A nanobody against a GINS subunit domain-containing protein

The nanobody covers a helical surface of a GINS subunit domain-containing protein from Nitrososphaerota. Acidic side chains lie at one end of this patch, a tyrosine, serines and a leucine occupy the middle, and an arginine and a histidine mark the far end. All structures and effects on binding described here are computed, judged from predicted models of the complex rather than measured.

Target sequence: MIRIADSEGVHVTGFELAEVKFTFESAVDVDVAGTKIKAREGEVMNLPRYVAAILEGEKYGQIQEQDMVVELKQAIVKENVQGEFEISTLDEHFYIRLRAYMKKLPETDYDKVESMLYSLLRKRHGKIVRLADSSKLTAELSSKMTVEEREFYVKLHEISSGFTGRIMGGEK

Starting nanobody: QVQLVESGGGLVQAEGSLRLSCLVSGDVTDVYFIGWYRQAPGKQREFVARIIMFGAIQYADSVRGRFTISKDNSKKTLYLQMGSLQPEDTAVYYCRLLTDNAYWGQGTQVTVSS

Backbone model:
Amino acid sequence: MIRIADSEGVHVTGFELAEVKFTFESAVDVDVAGTKIKAREGEVMNLPRYVAAILEGEKYGQIQEQDMVVELKQAIVKENVQGEFEISTLDEHFYIRLRAYMKKLPETDYDKVESMLYSLLRKRHGKIVRLADSSKLTAELSSKMTVEEREFYVKLHEISSGFTGRIMGGEK
Amino acid sequence: QVQLVESGGGLVQAEGSLRLSCLVSGDVTDVYFIGWYRQAPGKQREFVARIIMFGAIQYADSVRGRFTISKDNSKKTLYLQMGSLQPEDTAVYYCRLLTDNAYWGQGTQVTVSS
Repeated sequence: MIRIADSEGVHVTGFELAEVKFTFESAVDVDVAGTKIKAREGEVMNLPRYVAAILEGEKYGQIQEQDMVVELKQAIVKENVQGEFEISTLDEHFYIRLRAYMKKLPETDYDKVESMLYSLLRKRHGKIVRLADSSKLTAELSSKMTVEEREFYVKLHEISSGFTGRIMGGEK
Repeated sequence: QVQLVESGGGLVQAEGSLRLSCLVSGDVTDVYFIGWYRQAPGKQREFVARIIMFGAIQYADSVRGRFTISKDNSKKTLYLQMGSLQPEDTAVYYCRLLTDNAYWGQGTQVTVSS
């Protein structure tokens, strides 16, 4: 499984603070990050992801990742029907959420979802490159992109506009 | 119809080197990645190295710095240069290609003796 964890620390805070369902696989009575947690085997709680991740790492249970197959299929369809100068809206944590979901899939389901993800990524990559070449990232476009895509867009535009400025000799 | 044929496996002493090849035949378009996986006896198949679309290369932590993945598009061949081999690298090595479909080769045995 491929991680994108090194690209943007600030924008993943919302992902870590969001509540997730956690299923306990043993009885626990522990203190996690200042929060007392007492649960029975089989109990399901909504916990902030960072708390649930600690409990999962200690093998007290598992995070129930939200199924993302429908969201992914819809994203692909929406992206394919729009023109090459238009980009559809993805949740800003879409890729991080999808990777977390995929990490728990059996091999056969993983392969299918991974193929769909590559298909979507190829399409959006092309559109972002084209858009970033022509203009700075607007608030409207930014609201349609994931955190990783916004970073990519901004860096691409800086490189493209910088090159043109060097050739044309314009004032900076 | 796409086929992947691995070759280059064999028996090698620890700290030795080996180069695996994977010949890709058939008409292949829209490659998402091509890479190497391995399976040791009694263990699950694990990722080793791959070249993903737009050229990025990824390695498993256990092989980083020792293995080098490359490809020659004119020969339709993927390579894995394995150096500093250890007994723990003993496995069947599989070539994998992902497009809209997933393809696997038959595997080639690598055995590293101490």

Residues are numbered sequentially along each chain, without an antibody numbering scheme. At the start, the binder's CDR1 lies across target S115, Y118, S119 and R122. CDR2 reaches from target E114 to H125, and CDR3 meets D111, S115 and Y118. Each design is made from the running best and compared with it, beginning with the starting nanobody.

Design 1. The substitutions are R to Y at position 50 in CDR2 and R to K at position 96 in CDR3. Binder R50 forms a salt bridge with target E114, and R96 forms one with target D111. Computed binding goes down sharply, and the design is discarded. No reliable pose emerges. Lysine keeps a positive charge whereas tyrosine gives it up, so losing the partner of E114 is a plausible cause, though the two changes are not separated.

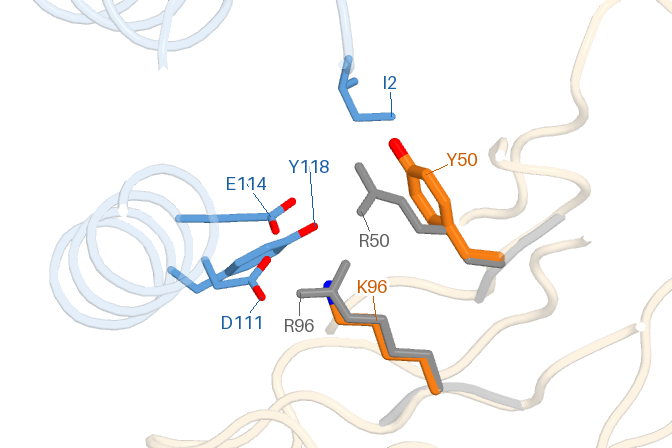
R to Y at position 50 and R to K at position 96, laid onto the earlier pose near target D111, E114 and Y118, with old side chains gray, new ones orange and target residues blue. Each close-up shows one of several predicted models, with close polar atoms joined by dashes; a bond that most other predictions lack is treated as absent in the text.

Design 2. CDR2 receives R to I at position 50 and M to R at position 53. R50 pairs with target E114, while M53 rests against target Y118, L121 and R122. The modelled interface deteriorates greatly, and neither substitution is kept. The binder cannot be placed with confidence. Isoleucine cannot replace the salt bridge, and the new arginine would bring positive charge beside target R122, so either could be responsible.

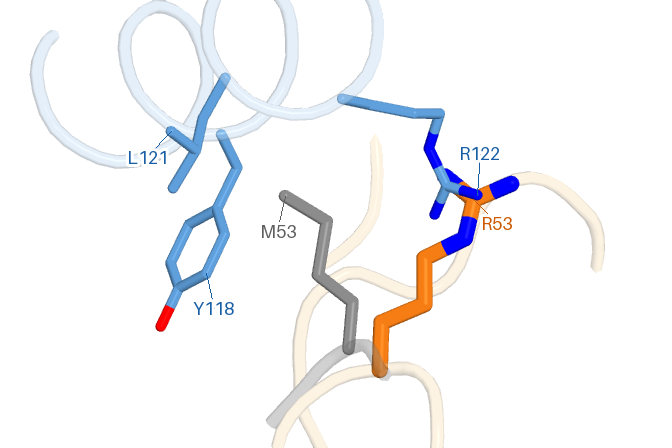
M to R at position 53, laid onto the earlier pose beside target Y118, L121 and R122.

Design 3. The only substitution is F to Y at position 54 in CDR2, where the phenylalanine touches target R122 and H125. The modelled interface improves, and this design becomes the running best. Y54 lies against H125 but no longer against R122. Tyrosine keeps the aromatic ring and adds a hydroxyl, which may suit this polar edge of the site, although the contacts show no new hydrogen bond from Y54 to explain the gain.

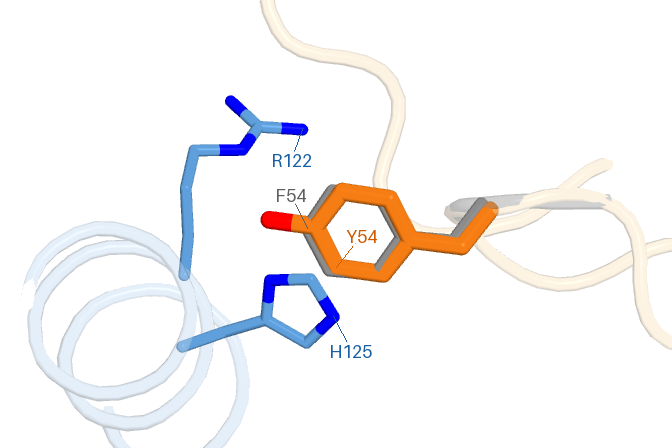
F to Y at position 54, with target R122 and H125.

Design 4. F to P at position 33 in CDR1 is combined with Y to F at position 54. Binder F33 contacts target Y118, and Y54 contacts target H125. Computed binding falls a long way, so the running best stands. P33 and F54 still meet the same partners, but the contacts around them shift. Binder D30 loses the salt bridge to target R122 that it has in the running best, the backbone hydrogen bond of V31 moves from R122 to Y118, and Y32 leaves S115. New contacts from binder R96 to E114 and from A102 to D111 do not compensate. Proline may distort CDR1, while the return to phenylalanine undoes the previous gain.

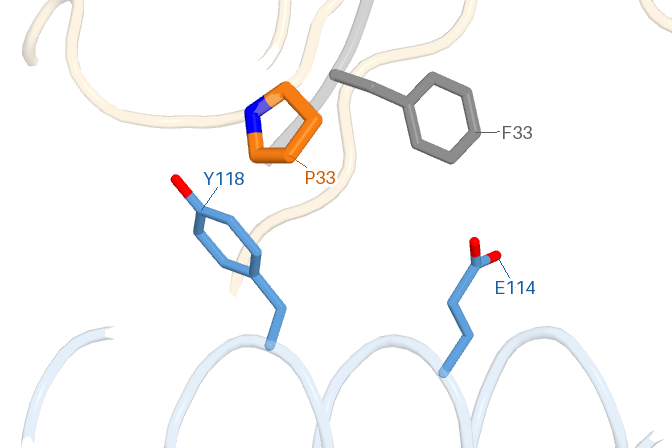
F to P at position 33, with target E114 and Y118.

Design 5. In CDR3, the substitution is T to N at position 99. The threonine hydrogen-bonds to target S115 through a backbone contact. The modelled interface deteriorates severely, and threonine stays. The prediction settles on no dependable pose. Asparagine could in principle make the same backbone bond, so the contacts leave this unexplained; the branched threonine may help shape the loop.

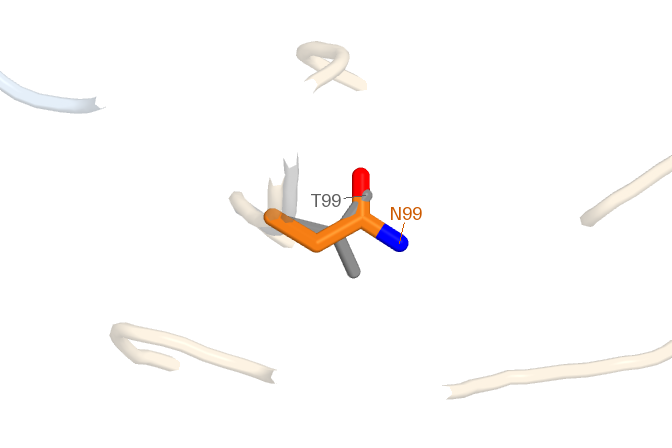
T to N at position 99, laid onto the earlier pose, with no target residue close enough to be drawn.

Design 6. Here the substitutions are Y to F at position 32 in CDR1 and R to Y at position 96. Binder Y32 nestles among target S115, Y118, S119 and R122, and R96 pairs with target D111. Computed binding goes down, and the pair is dropped. The nanobody adopts a different pose, with F32 against target K112 and M116 and Y96 making no lasting contact. Removing a hydroxyl and a charge together may leave too little to hold the original orientation.

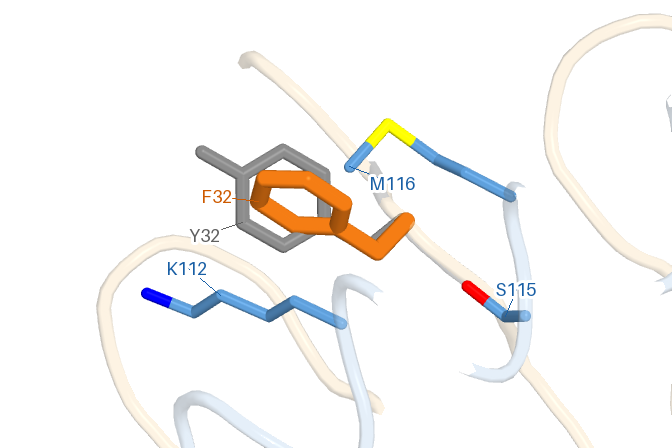
Y to F at position 32, with the old binder laid onto the new pose near target K112, S115 and M116.

Design 7. The substitution is F to D at position 33, replacing a ring that leans on target Y118. Computed binding is essentially unchanged, and the running best is retained. The binder takes up another pose, in which D33 hydrogen-bonds to target S115. A polar contact may offset the lost aromatic packing, but because the whole binder moves, this does not show that aspartate suits the original site.

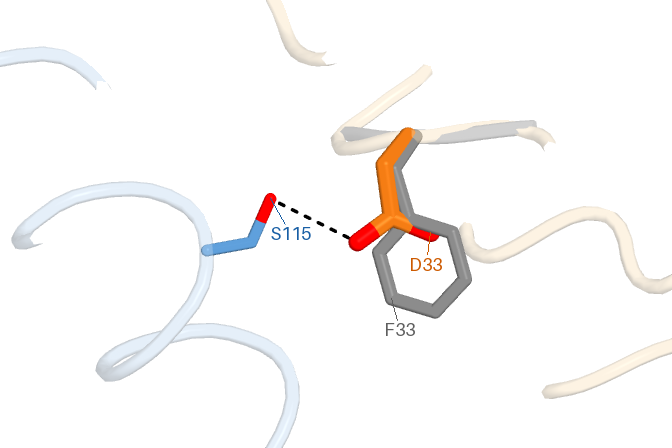
F to D at position 33, with the old binder laid onto the new pose beside target S115.

Design 8. The substitution is Y to W at position 32, whose tyrosine touches target S115, Y118, S119 and R122. The modelled interface deteriorates markedly, and tyrosine is kept. No trustworthy pose is found. Tryptophan is bulkier and lacks the hydroxyl, so this position probably needs a particular shape and polarity that an aromatic ring alone does not supply.

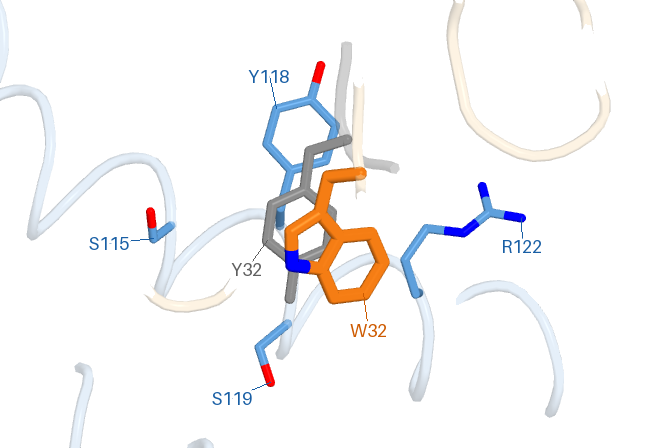
Y to W at position 32, with target S115, Y118, S119 and R122.

Design 9. I to Y at position 52 in CDR2 accompanies R to V at position 96. In the running best, I52 only grazes target Y118, and R96 forms its salt bridge with target D111. Computed binding drops steeply, and both substitutions are set aside. The placement of the binder is uncertain. The larger ring might crowd Y118, and valine cannot pair with D111, but their effects cannot be told apart.

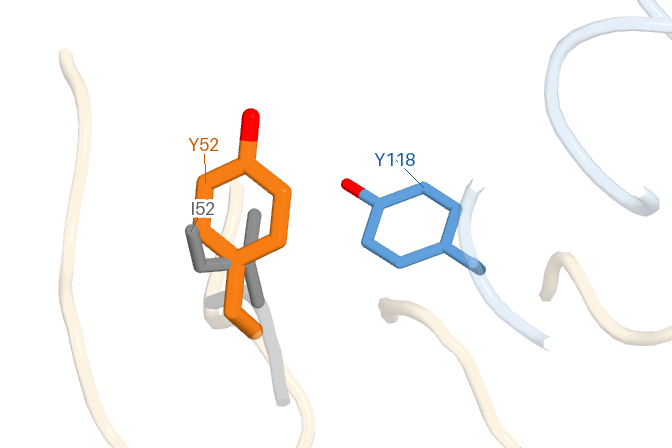
I to Y at position 52, laid onto the earlier pose next to target Y118.

Design 10. CDR1 takes V to Q at position 31, where the valine makes a backbone hydrogen bond with target R122. The modelled interface deteriorates by a wide margin, so valine remains. The model offers no convincing pose. The backbone contact does not account for the loss, though a compact valine may support the loop in a way that a longer side chain cannot.

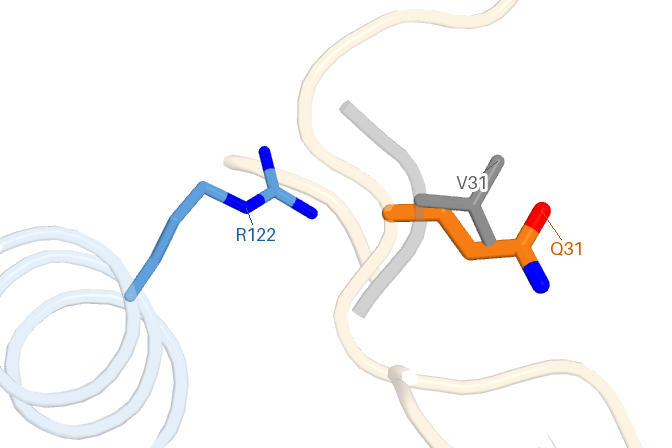
V to Q at position 31, laid onto the earlier pose near target R122.

Design 11. Y to A at position 32 is paired with L to Y at position 98 in CDR3. Y32 covers target S115, Y118, S119 and R122, while L98 sits against target E114 and Y118. Computed binding goes down heavily, and the design is not carried forward. Its pose is unresolved. Alanine would leave a gap and tyrosine may crowd the leucine's place, so either could spoil the fit around Y118.

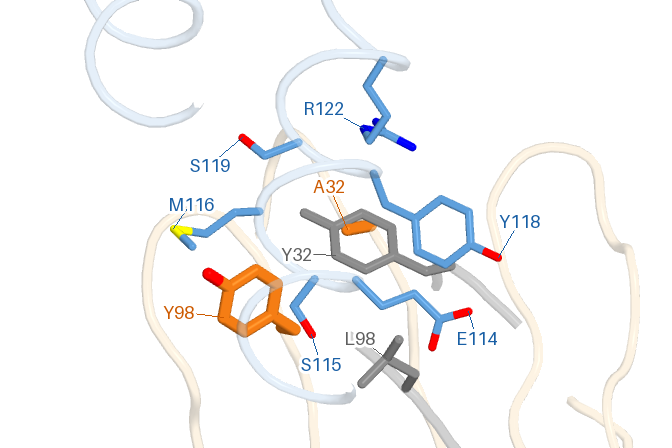
Y to A at position 32 and L to Y at position 98, with target E114, S115, M116, Y118, S119 and R122.

Design 12. The substitutions are F to M at position 33 and R to K at position 96. F33 touches target Y118, and R96 pairs with target D111. Computed binding goes up, making this the running best. M33 keeps the contact with Y118, and K96 bridges both D111 and E114. Binder framework residue R45 gains a salt bridge with target E107, and binder A102 meets D111, although binder R50 now lies near the like-charged target R99. Flexible methionine and a lysine shared between acids may let the surfaces settle together, but neither earns the credit alone. Lysine's acceptance here also points to Y50 as the likelier problem in design 1.

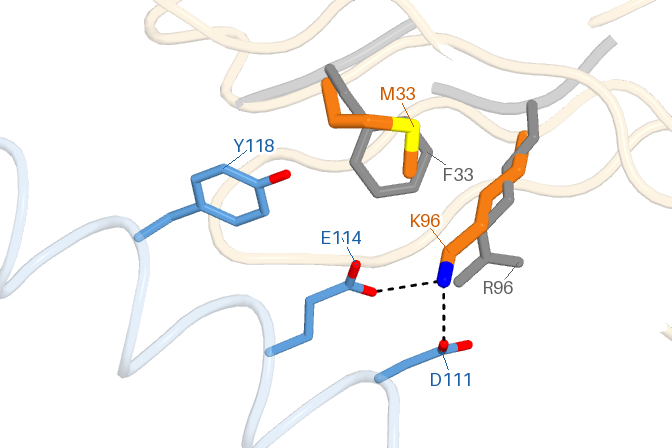
R to K at position 96 and F to M at position 33, with target D111, E114 and Y118.

Design 13. The substitution is L to P at position 98, where leucine now contacts target E114, S115 and Y118. The modelled interface deteriorates drastically, and leucine is retained. No pose is well supported. Proline offers less reach and restricts the backbone, which could disturb both this packing and the neighbouring hydrogen bond from binder T99.

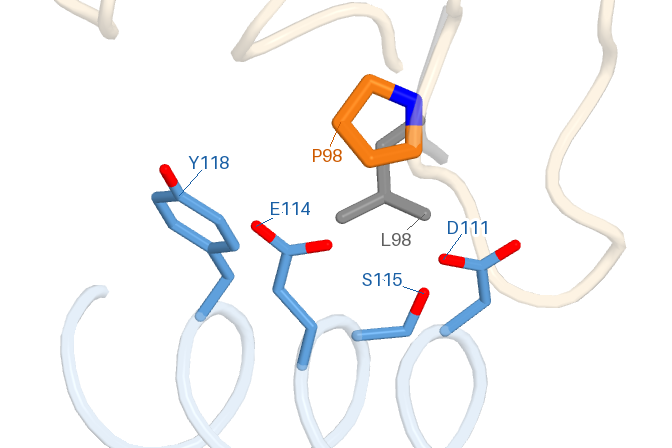
L to P at position 98, laid onto the earlier pose by target D111, E114, S115 and Y118.

Design 14. D to S at position 30 in CDR1 comes with Y to W at position 54. D30 forms a salt bridge with target R122, and Y54 rests on target H125. Computed binding goes down, leaving the running best in place. S30 only brushes R122, and W54 has no consistent partner. Binder R50 is no longer close to target R99, but any relief from repulsion seems outweighed by the weakened contacts at the other end of the site.

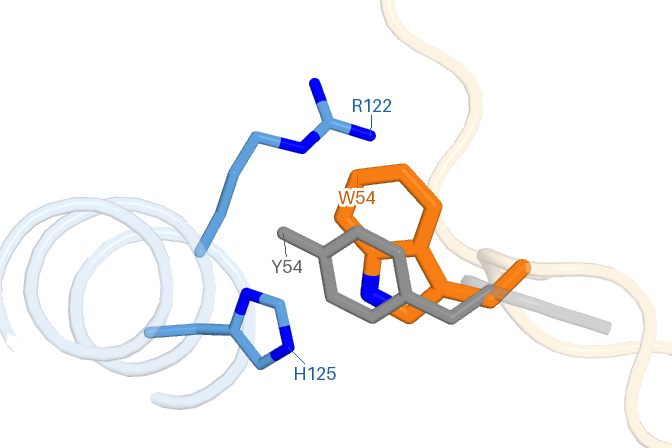
Y to W at position 54, with target R122 and H125.

Design 15. V to I at position 31 is combined with R to F at position 50. V31 has its backbone hydrogen bond with target R122, and R50 pairs with target E114 while lying near target R99. The modelled interface deteriorates sharply, and the design is discarded. The binder has no reliable placement. Phenylalanine removes a possible repulsion but also the salt bridge, and even isoleucine's small added bulk may unsettle CDR1.

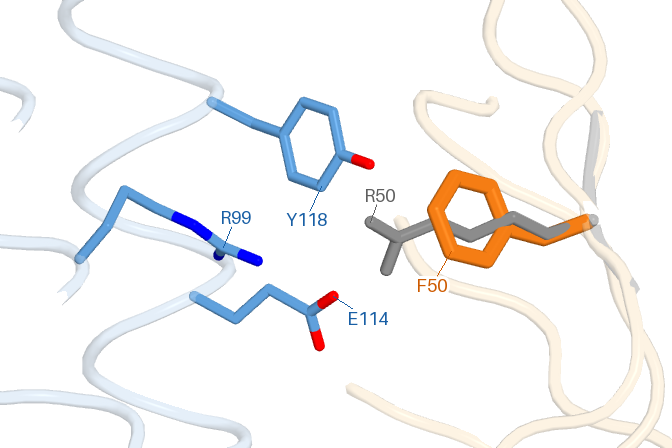
R to F at position 50, laid onto the earlier pose among target R99, E114 and Y118.

The best design overall is design 12, carrying F to M at position 33, F to Y at position 54 and R to K at position 96. Its computed binding is far above that of the starting nanobody, and its interface is predicted with moderate confidence.

Final nanobody: QVQLVESGGGLVQAEGSLRLSCLVSGDVTDVYMIGWYRQAPGKQREFVARIIMYGAIQYADSVRGRFTISKDNSKKTLYLQMGSLQPEDTAVYYCKLLTDNAYWGQGTQVTVSS

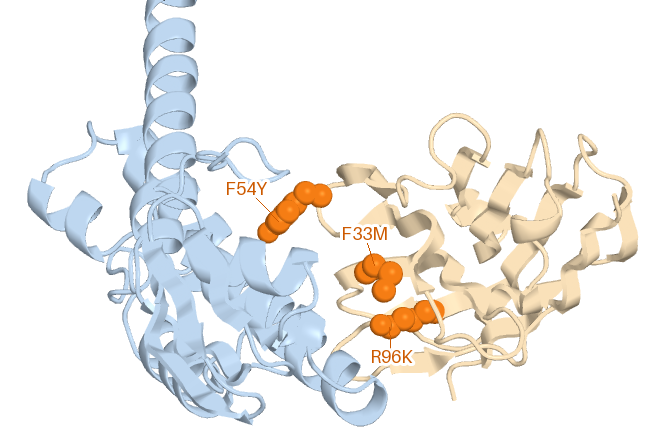
The whole final complex, with the target pale blue, the binder pale orange and the side chains that differ from the start as orange spheres.

The predictions favor a binder that matches the charges at both ends of this surface. Target E107, D111 and E114 are met by positive side chains at binder positions 45, 50 and 96, with a hydrogen bond from framework W104 to D111. At the other end, target R122 pairs with aspartate at position 30, and H125 is served better by tyrosine than phenylalanine at position 54. Between them, target Y118 is surrounded by binder Y32 and the hydrophobic M33, I52, M53 and L98.

The models also favor keeping V31, Y32, L98 and T99, since a single substitution at each brings a large predicted loss. They discourage proline at positions 33 and 98, tryptophan at positions 32 and 54, and uncharged residues at positions 50 and 96, although much of that evidence comes from paired substitutions. The favored changes are modest ones that preserve charge and hydrophobic contact.